The target is ribosome-binding factor A from Chloroflexota.

Target sequence: MVTRRQKRVSELIRQEIGDLLERKVADPRLHLVTVTEVEISPDLRHARVYVSLIGSQEERQRALESLRHATGFFRHELASRLTLRYVPDLTFYLDDSLERGERIGRLLEEIQRARAQPPESGSQGGNE

Starting binder: HNPPNTLTEEEVKSYLKALRKAFEQLKKLVREGKVSKRGAIQMGRIIRKNVRVILRYAPDNEEAKELLREVEEFLREVEAQ

The two are predicted to dock like this:
Amino acid sequence: MVTRRQKRVSELIRQEIGDLLERKVADPRLHLVTVTEVEISPDLRHARVYVSLIGSQEERQRALESLRHATGFFRHELASRLTLRYVPDLTFYLDDSLERGERIGRLLEEIQRARAQPPESGSQGGNE
Amino acid sequence: HNPPNTLTEEEVKSYLKALRKAFEQLKKLVREGKVSKRGAIQMGRIIRKNVRVILRYAPDNEEAKELLREVEEFLREVEAQ
């Protein structure tokens, strides 16, 4: 069961990481990242940050790797923005949990399946 | 020496292809009644944001300009219901 404090801290972390992605990072690939969900542990010392990116599998993995390299930056910025006694450890995940982000996860899943299929007939003139 | 702070033409094409397909799928889900009004607005706003990022790095890209126009019209229509 998630407490009110956990919900409040999770929402703050989600908002602050979203703002950092928008305003503080220079890498344009990270501007394309959306924070979909944050789960904070009951003792507030570990935060799982779920992100999504509309793009190829390689682009999604590259973004995840960039976030991992920037974990120290995000943690440092959070420490100055949050008034917590501990700075939580951050771990970034691609949003692949259908049960936790089912609305967004379903839409992303359908998009990924559509990209795996060749484009339908219609406009292609027949050259490849 | 930092990595380039821009998107390549190949990256722009790849992101736009994915964004177009996501938008077409979103429109189909709305037509079929398979997504809530809140979900449609949320996904439409994500697509709009991403297209605006593409246009920041490729401001002359006509496919991105057209997609942005379509997504903005879609959002106005869904929000008006």

Every structure and outcome here is computed, and none is measured in an assay.

## Mutant 1

In the starting binder, our parent sequence, loop residue Leu7 rests on target Pro28 and Arg29, and helix 1 residue Ala18 on target Ile54 and Gly55. Does Leu7Met + Ala18Met cost affinity?

Prediction: Yes, affinity falls, so the parent stays. Met7 trades target Arg29 for Leu32, while Met18 gains no partners. The binder shifts, perhaps to accommodate the longer side chains.

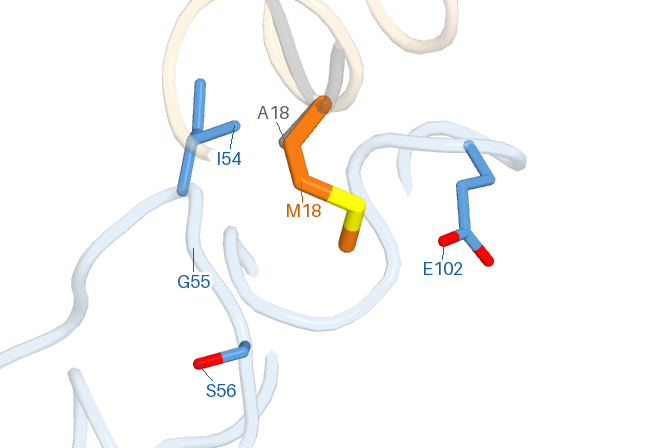
Ala18Met near target Ile54 and Gly55, with the old side chain gray, the new one orange and target residues blue. Dashes in these pictures mark polar contacts in a single prediction; a bond that most other predictions lack is treated as absent in the text.

## Mutant 2

On helix 2, Lys49 hydrogen-bonds to the backbone of target Val33, and Val53 lies against target His31 and Leu32. Keep or cut Lys49Asn + Val53Ser?

Prediction: Cut; binding worsens sharply. The binder moves, Asn49 has no steady partner and Ser53 only grazes the target. Shorter side chains probably sacrifice both reach and hydrophobic packing.

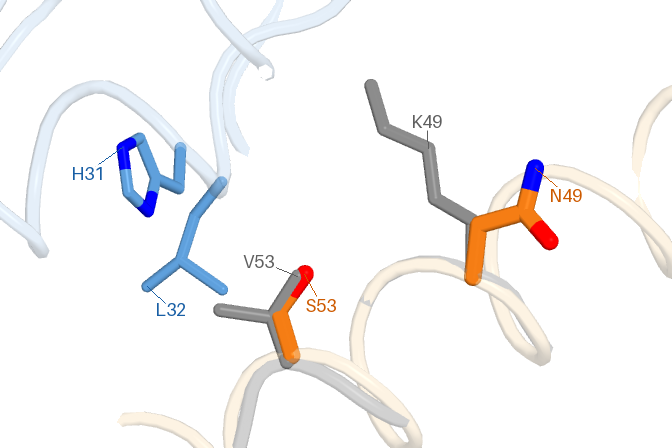
Lys49Asn + Val53Ser near target His31 and Leu32.

## Mutant 3

Ala18 and Val53 sit at the interface, Tyr57 meets target Pro28, and Lys21 has no steady contact. What does Ala18Pro + Lys21Val + Val53Thr + Tyr57Phe do to engagement?

Prediction: Probably much weaker engagement, so it is dropped. No reliable bound arrangement emerges. Proline may disrupt helix 1, though any of the mutations could contribute.

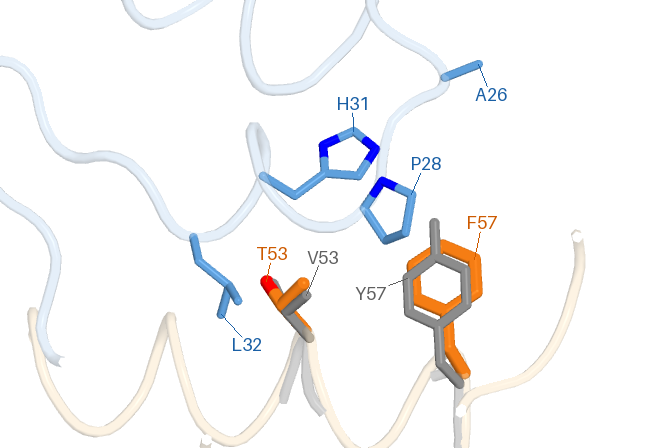
Val53Thr + Tyr57Phe overlaid on the parent pose, near target Pro28, His31 and Leu32.

## Mutant 4

Tyr15 contacts target Leu32 and Glu59. Leu19 leans on target Ile54, which Ala22 and Ile46 only brush. Does Tyr15Leu + Leu19Ala + Ala22Ile + Ile46Phe loosen the hold?

Prediction: Yes, greatly, and the parent stays. Ile22 and Phe46 settle against target Ile54, but Ala18 leaves it, Ala19 hardly reaches it and Leu15 misses target Glu59. The new packing apparently cannot replace the old.

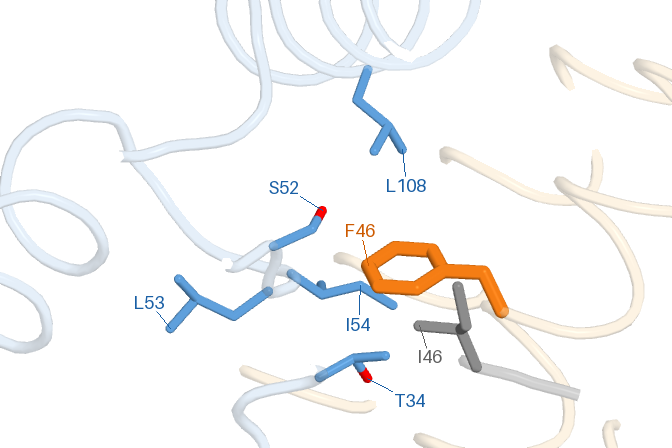
Ile46Phe near target Ser52, Leu53 and Ile54.

## Mutant 5

Leu19 touches target Ile54, while loop residue Asp60 has no steady partner. If we make Leu19Asn + Asp60Pro, do we lose affinity?

Prediction: No, we gain it, and this becomes the parent sequence. Asn19 still meets target Ile54, Tyr15 adds target Leu53, and Tyr57 adds target His31. Pro60 makes no steady contact but might stiffen its loop; the two effects cannot be separated.

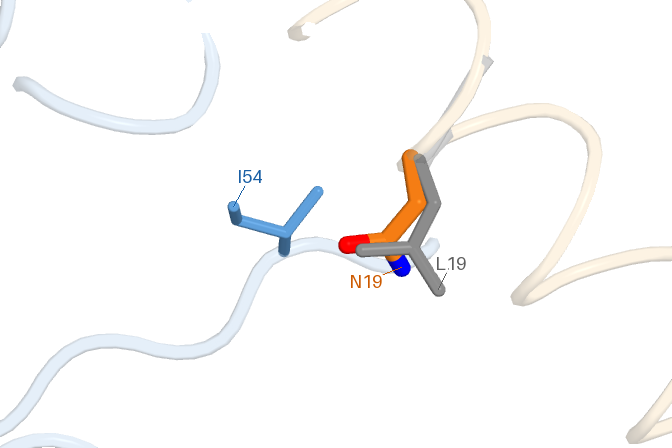
Leu19Asn beside target Ile54.

## Mutant 6

Thr6 makes a backbone hydrogen bond with target Arg29, Ser36 skims target Gln112, and Asn50 and Val53 flank target Leu32. What is the call on Thr6Arg + Ser36Leu + Asn50Tyr + Val53Ile?

Prediction: Cut; binding is far worse. Tyr50 adds hydrogen bonds to target Leu32 and Thr34, but the binder shifts. Glu11 loses its salt bridge to target Arg62, and Lys49 its bond to the target His31 backbone. Extra bulk may displace helix 2.

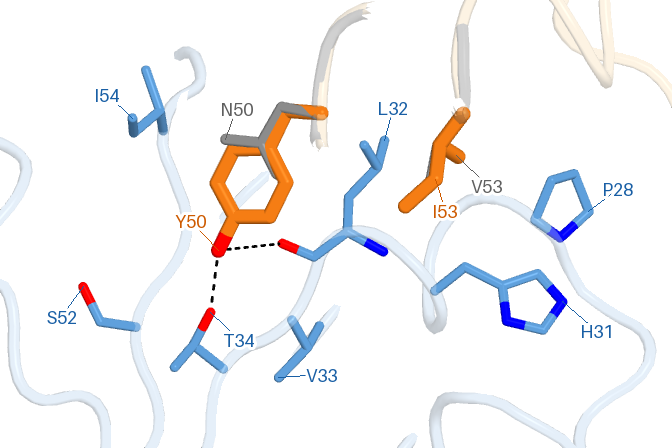
Asn50Tyr + Val53Ile near target His31, Leu32, Thr34 and Ile54.

## Mutant 7

Loop residues Gly33 and Lys34 have no lasting target contact. What follows from Gly33Ser + Lys34Leu?

Prediction: Probably little change in engagement, so the parent stays. The pose shifts and Leu34 reaches target Leu108, a hydrophobic contact that seems to bring no net benefit.

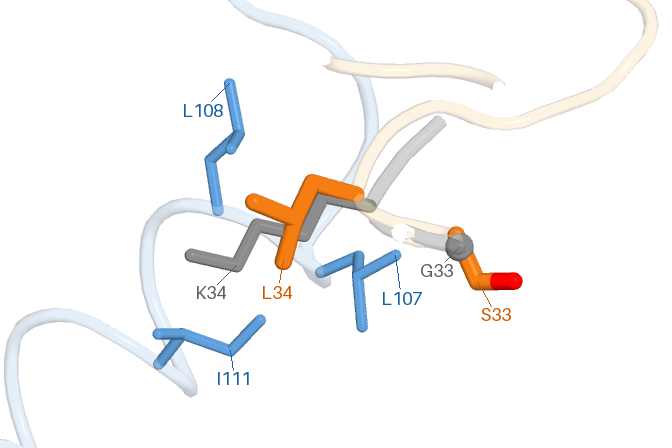
Gly33Ser + Lys34Leu near target Leu107, Leu108 and Ile111.

## Mutant 8

Glu9 has no steady partner, while Tyr57 rests on target Pro28 and His31, hydrogen-bonding to the latter. Does Glu9Lys + Tyr57Phe weaken the hold?

Prediction: No, the hold is about the same, and the parent stays. Despite a shift, Phe57 keeps both packing partners, suggesting that the ring matters more than the hydroxyl.

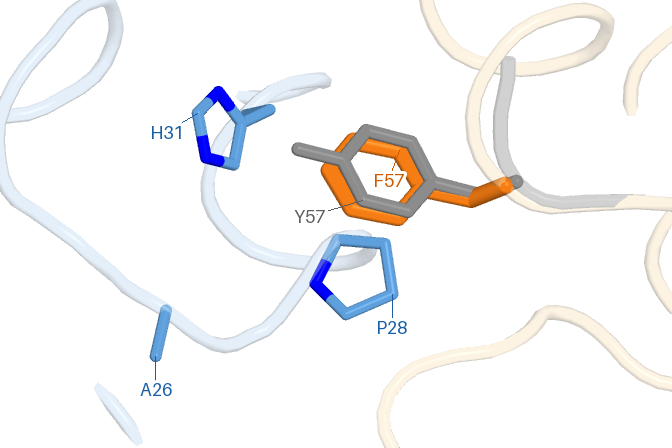
Tyr57Phe near target Pro28 and His31.

## Mutant 9

Glu11 forms salt bridges with target Arg29 and Arg62, Asn50 touches target Leu32, and Lys34 and Arg45 lack steady partners. Does Glu11Lys + Lys34Ile + Arg45Val + Asn50His cost affinity?

Prediction: Yes, a great deal, so it is discarded. The binder docks differently, pairing Lys11 with target Glu59 and His50 with target Ser52 and Ile54. A positive charge facing two arginines plausibly disfavors the original arrangement.

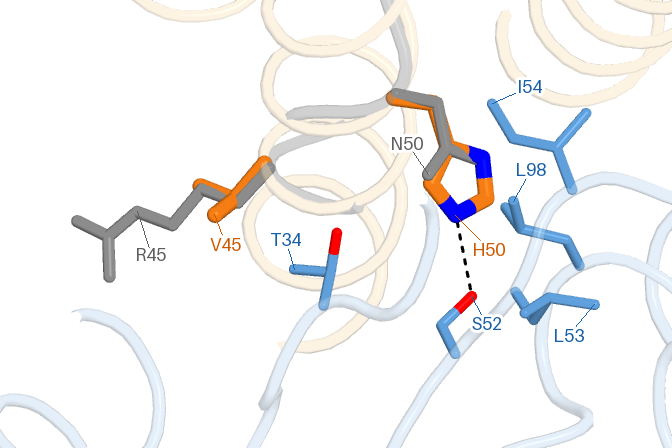
Arg45Val + Asn50His near target Thr34, Ser52 and Ile54.

## Mutant 10

Ser14 hydrogen-bonds to target Glu59, and Ala18 sits against target Ile54 and Gly55. Keep or cut Ser14Gln + Ala18Arg?

Prediction: Cut; binding worsens greatly. Arg18 forms a salt bridge with target Glu59, but Gln14 and Tyr15 lose that residue, and Glu11 loses target Arg62. The shifted pose suggests that this face of helix 1 needs small side chains.

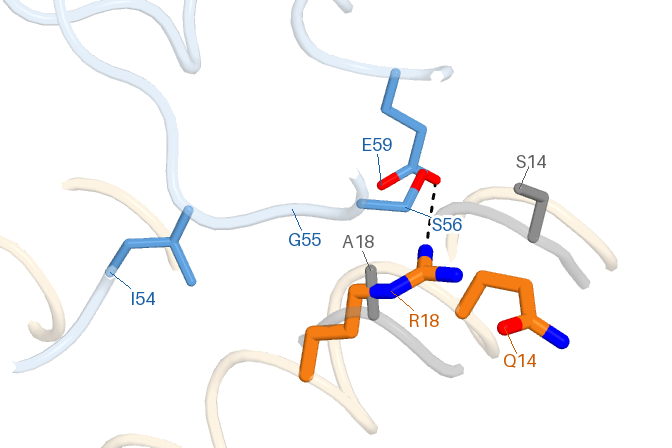
Ser14Gln + Ala18Arg near target Ile54, Gly55 and Glu59.

## Mutant 11

Asn19 meets target Ile54, Asn50 meets target Leu32, and Gln42 and Arg45 have no steady contact. How does Asn19Ile + Gln42Leu + Arg45Lys + Asn50Ala affect engagement?

Prediction: Probably far weaker engagement, so the parent stays. Ile19 keeps its partner, but Ala50 scarcely reaches target Leu32. Glu11 loses target Arg62 and Lys49 its bond to target His31, perhaps because the binder sits less snugly.

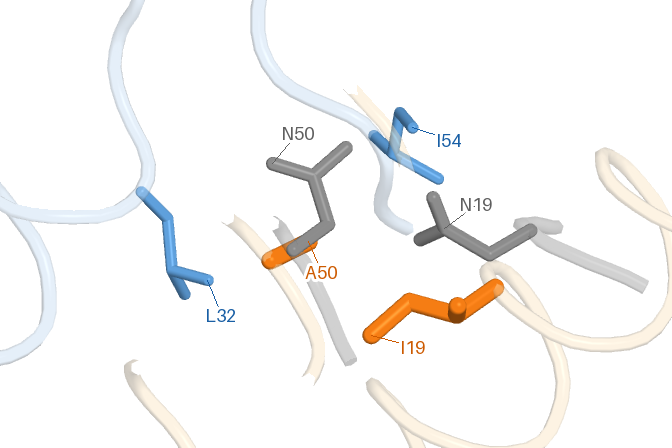
Asn19Ile + Asn50Ala near target Leu32 and Ile54.

## Mutant 12

Pro4 and Leu7 contact target Arg29, Asn19 touches target Ile54, and Arg38 has no steady partner. Does Pro4Arg + Leu7Asn + Asn19Arg + Arg38Asn reduce the hold?

Prediction: Yes, severely, and it is dropped. No dependable pose is found. Losing hydrophobic Leu7 and adding positive charge near target Arg29 are possible causes.

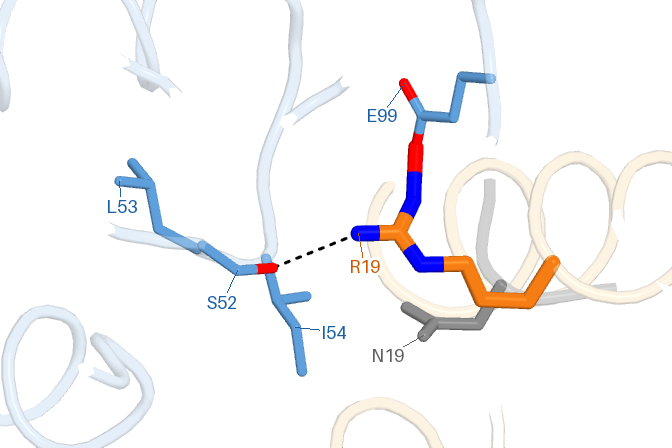
Asn19Arg near target Leu53, Ile54 and Glu99.

## Mutant 13

Ala18 contacts target Ile54 and Gly55. Ser36 grazes target Gln112, Ile46 grazes target Thr34 and Ile54, and Gln42 lacks a steady partner. Do we lose affinity with Ala18Pro + Ser36Met + Gln42Met + Ile46Leu?

Prediction: Yes, it falls steeply, and the parent stays. Met42 reaches target Ile111 and Leu46 settles on target Ile54, but Pro18 and Ala22 lose Ile54. Proline, unable to donate a helical hydrogen bond, is again a suspect.

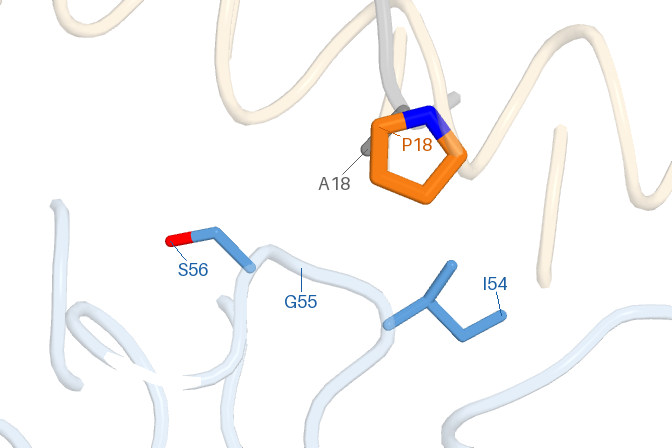
Ala18Pro near target Ile54 and Gly55.

## Mutant 14

Ala22 lies against target Ile54, and Val53 against target His31 and Leu32. What is the call on Ala22Leu + Val53Ala?

Prediction: Cut; binding worsens. Both positions keep their partners, and Ile46 gains target Thr34, so the contacts do not explain the decline.

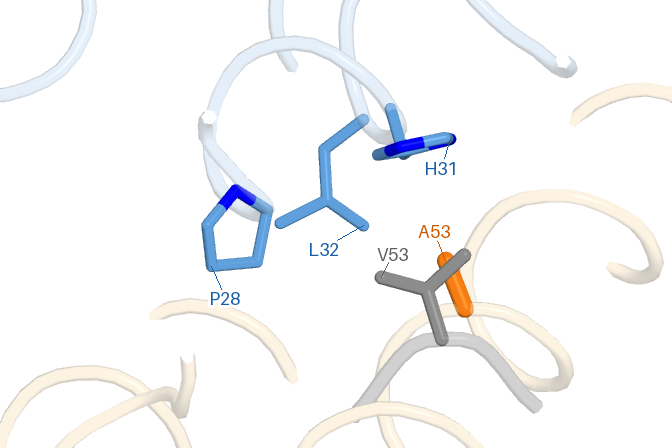
Val53Ala near target His31 and Leu32.

## Mutant 15

On helix 2, Met43 touches target Ile104, Tyr57 rests on target Pro28 and His31, and Gln42 and Arg56 lack steady partners. What does Gln42Tyr + Met43Leu + Arg56Lys + Tyr57Phe do to engagement?

Prediction: Probably stronger engagement, making this the parent sequence. Tyr42 brushes target Thr34, Leu43 brushes target Leu108, and Phe57 keeps its packing. Ile46 now rests on target Thr34, but it also does so in mutant 14, so the source of the gain is unclear.

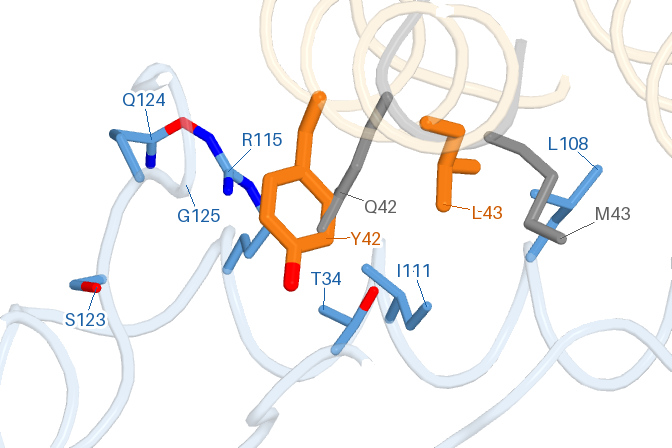
Gln42Tyr + Met43Leu near target Thr34, Leu108 and Ile111.

## Mutant 16

Tyr15 contacts target Leu32 and Glu59, while Ser36 skims target Gln112. Does Tyr15Trp + Ser36Lys loosen the hold?

Prediction: Yes, the hold is reduced, and the parent stays. Trp15 adds target Leu53, Ile54 and Gly55, while Lys36 remains peripheral. The binder shifts, so the larger ring may fit less well despite its wider reach.

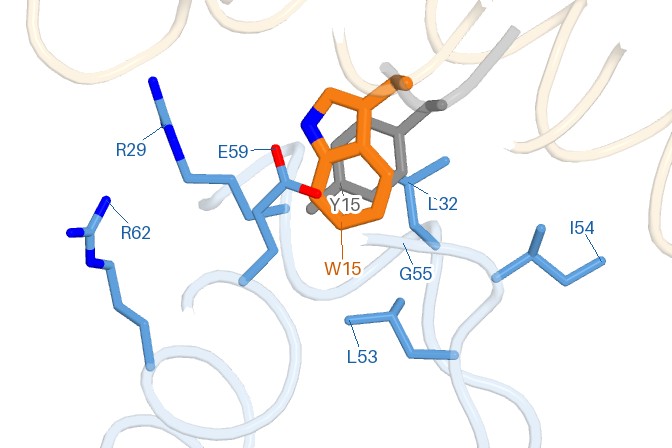
Tyr15Trp near target Leu32, Leu53, Ile54, Gly55 and Glu59.

## Mutant 17

Leu7 rests on target Pro28 and Arg29, and Val53 on target His31 and Leu32. Gln25 grazes target Gly105, and Leu26 has no steady contact. Does Leu7Thr + Gln25Leu + Leu26Ala + Val53Thr cost affinity?

Prediction: Yes, heavily, so it is discarded. No trustworthy pose emerges. Threonine makes two hydrophobic contact positions more polar, which may be responsible.

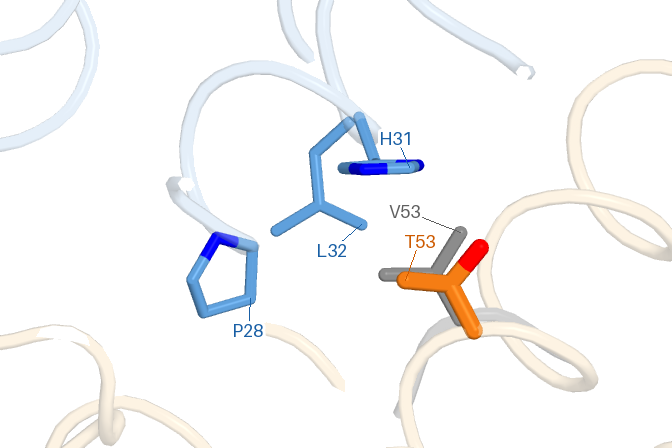
Val53Thr overlaid on the parent pose, near target Pro28, His31 and Leu32.

## What the target favors

The best design is mutant 15, carrying Leu19Asn + Gln42Tyr + Met43Leu + Arg56Lys + Tyr57Phe + Asp60Pro. It is predicted to bind far better than the starting binder, with a confidently modelled interface.

Final binder: HNPPNTLTEEEVKSYLKANRKAFEQLKKLVREGKVSKRGAIYLGRIIRKNVRVILKFAPPNEEAKELLREVEEFLREVEAQ

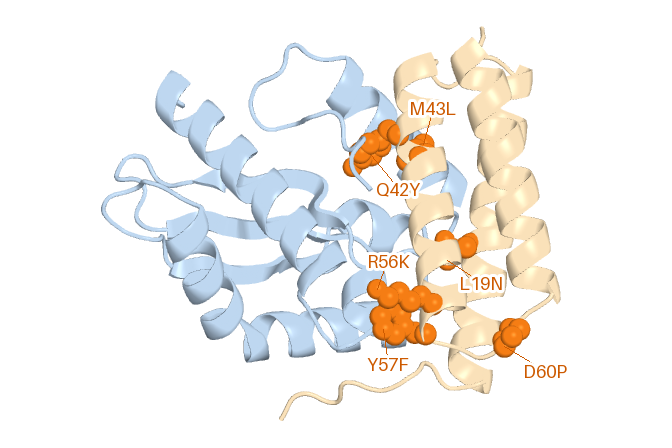
The final complex, with the target pale blue, the binder pale orange and the mutated side chains as orange spheres.

The predictions favor covering target Pro28, His31 and Leu32 with hydrophobic Leu7 and Val53, compact Asn50, and aromatic rings at binder positions 15 and 57. Tyrosine suits 15, while 57 accepts tyrosine or phenylalanine. Small Ala18, Asn19 and Ala22 fit against target Ile54, and Ile46 meets target Thr34.

Polar contacts complete the modelled interface. Acidic Glu11 pairs with target Arg29 and Arg62, Ser14 with target Glu59, and long Lys49 with the backbone of target His31 and Leu32. Thr6 adds a backbone hydrogen bond with target Arg29.

The predictions disfavor proline or bulk at binder position 18, positive charge at 11, polar replacements at 7 or 53, and new contacts that displace existing ones. Because every mutant combines mutations, these preferences for individual positions remain inferences.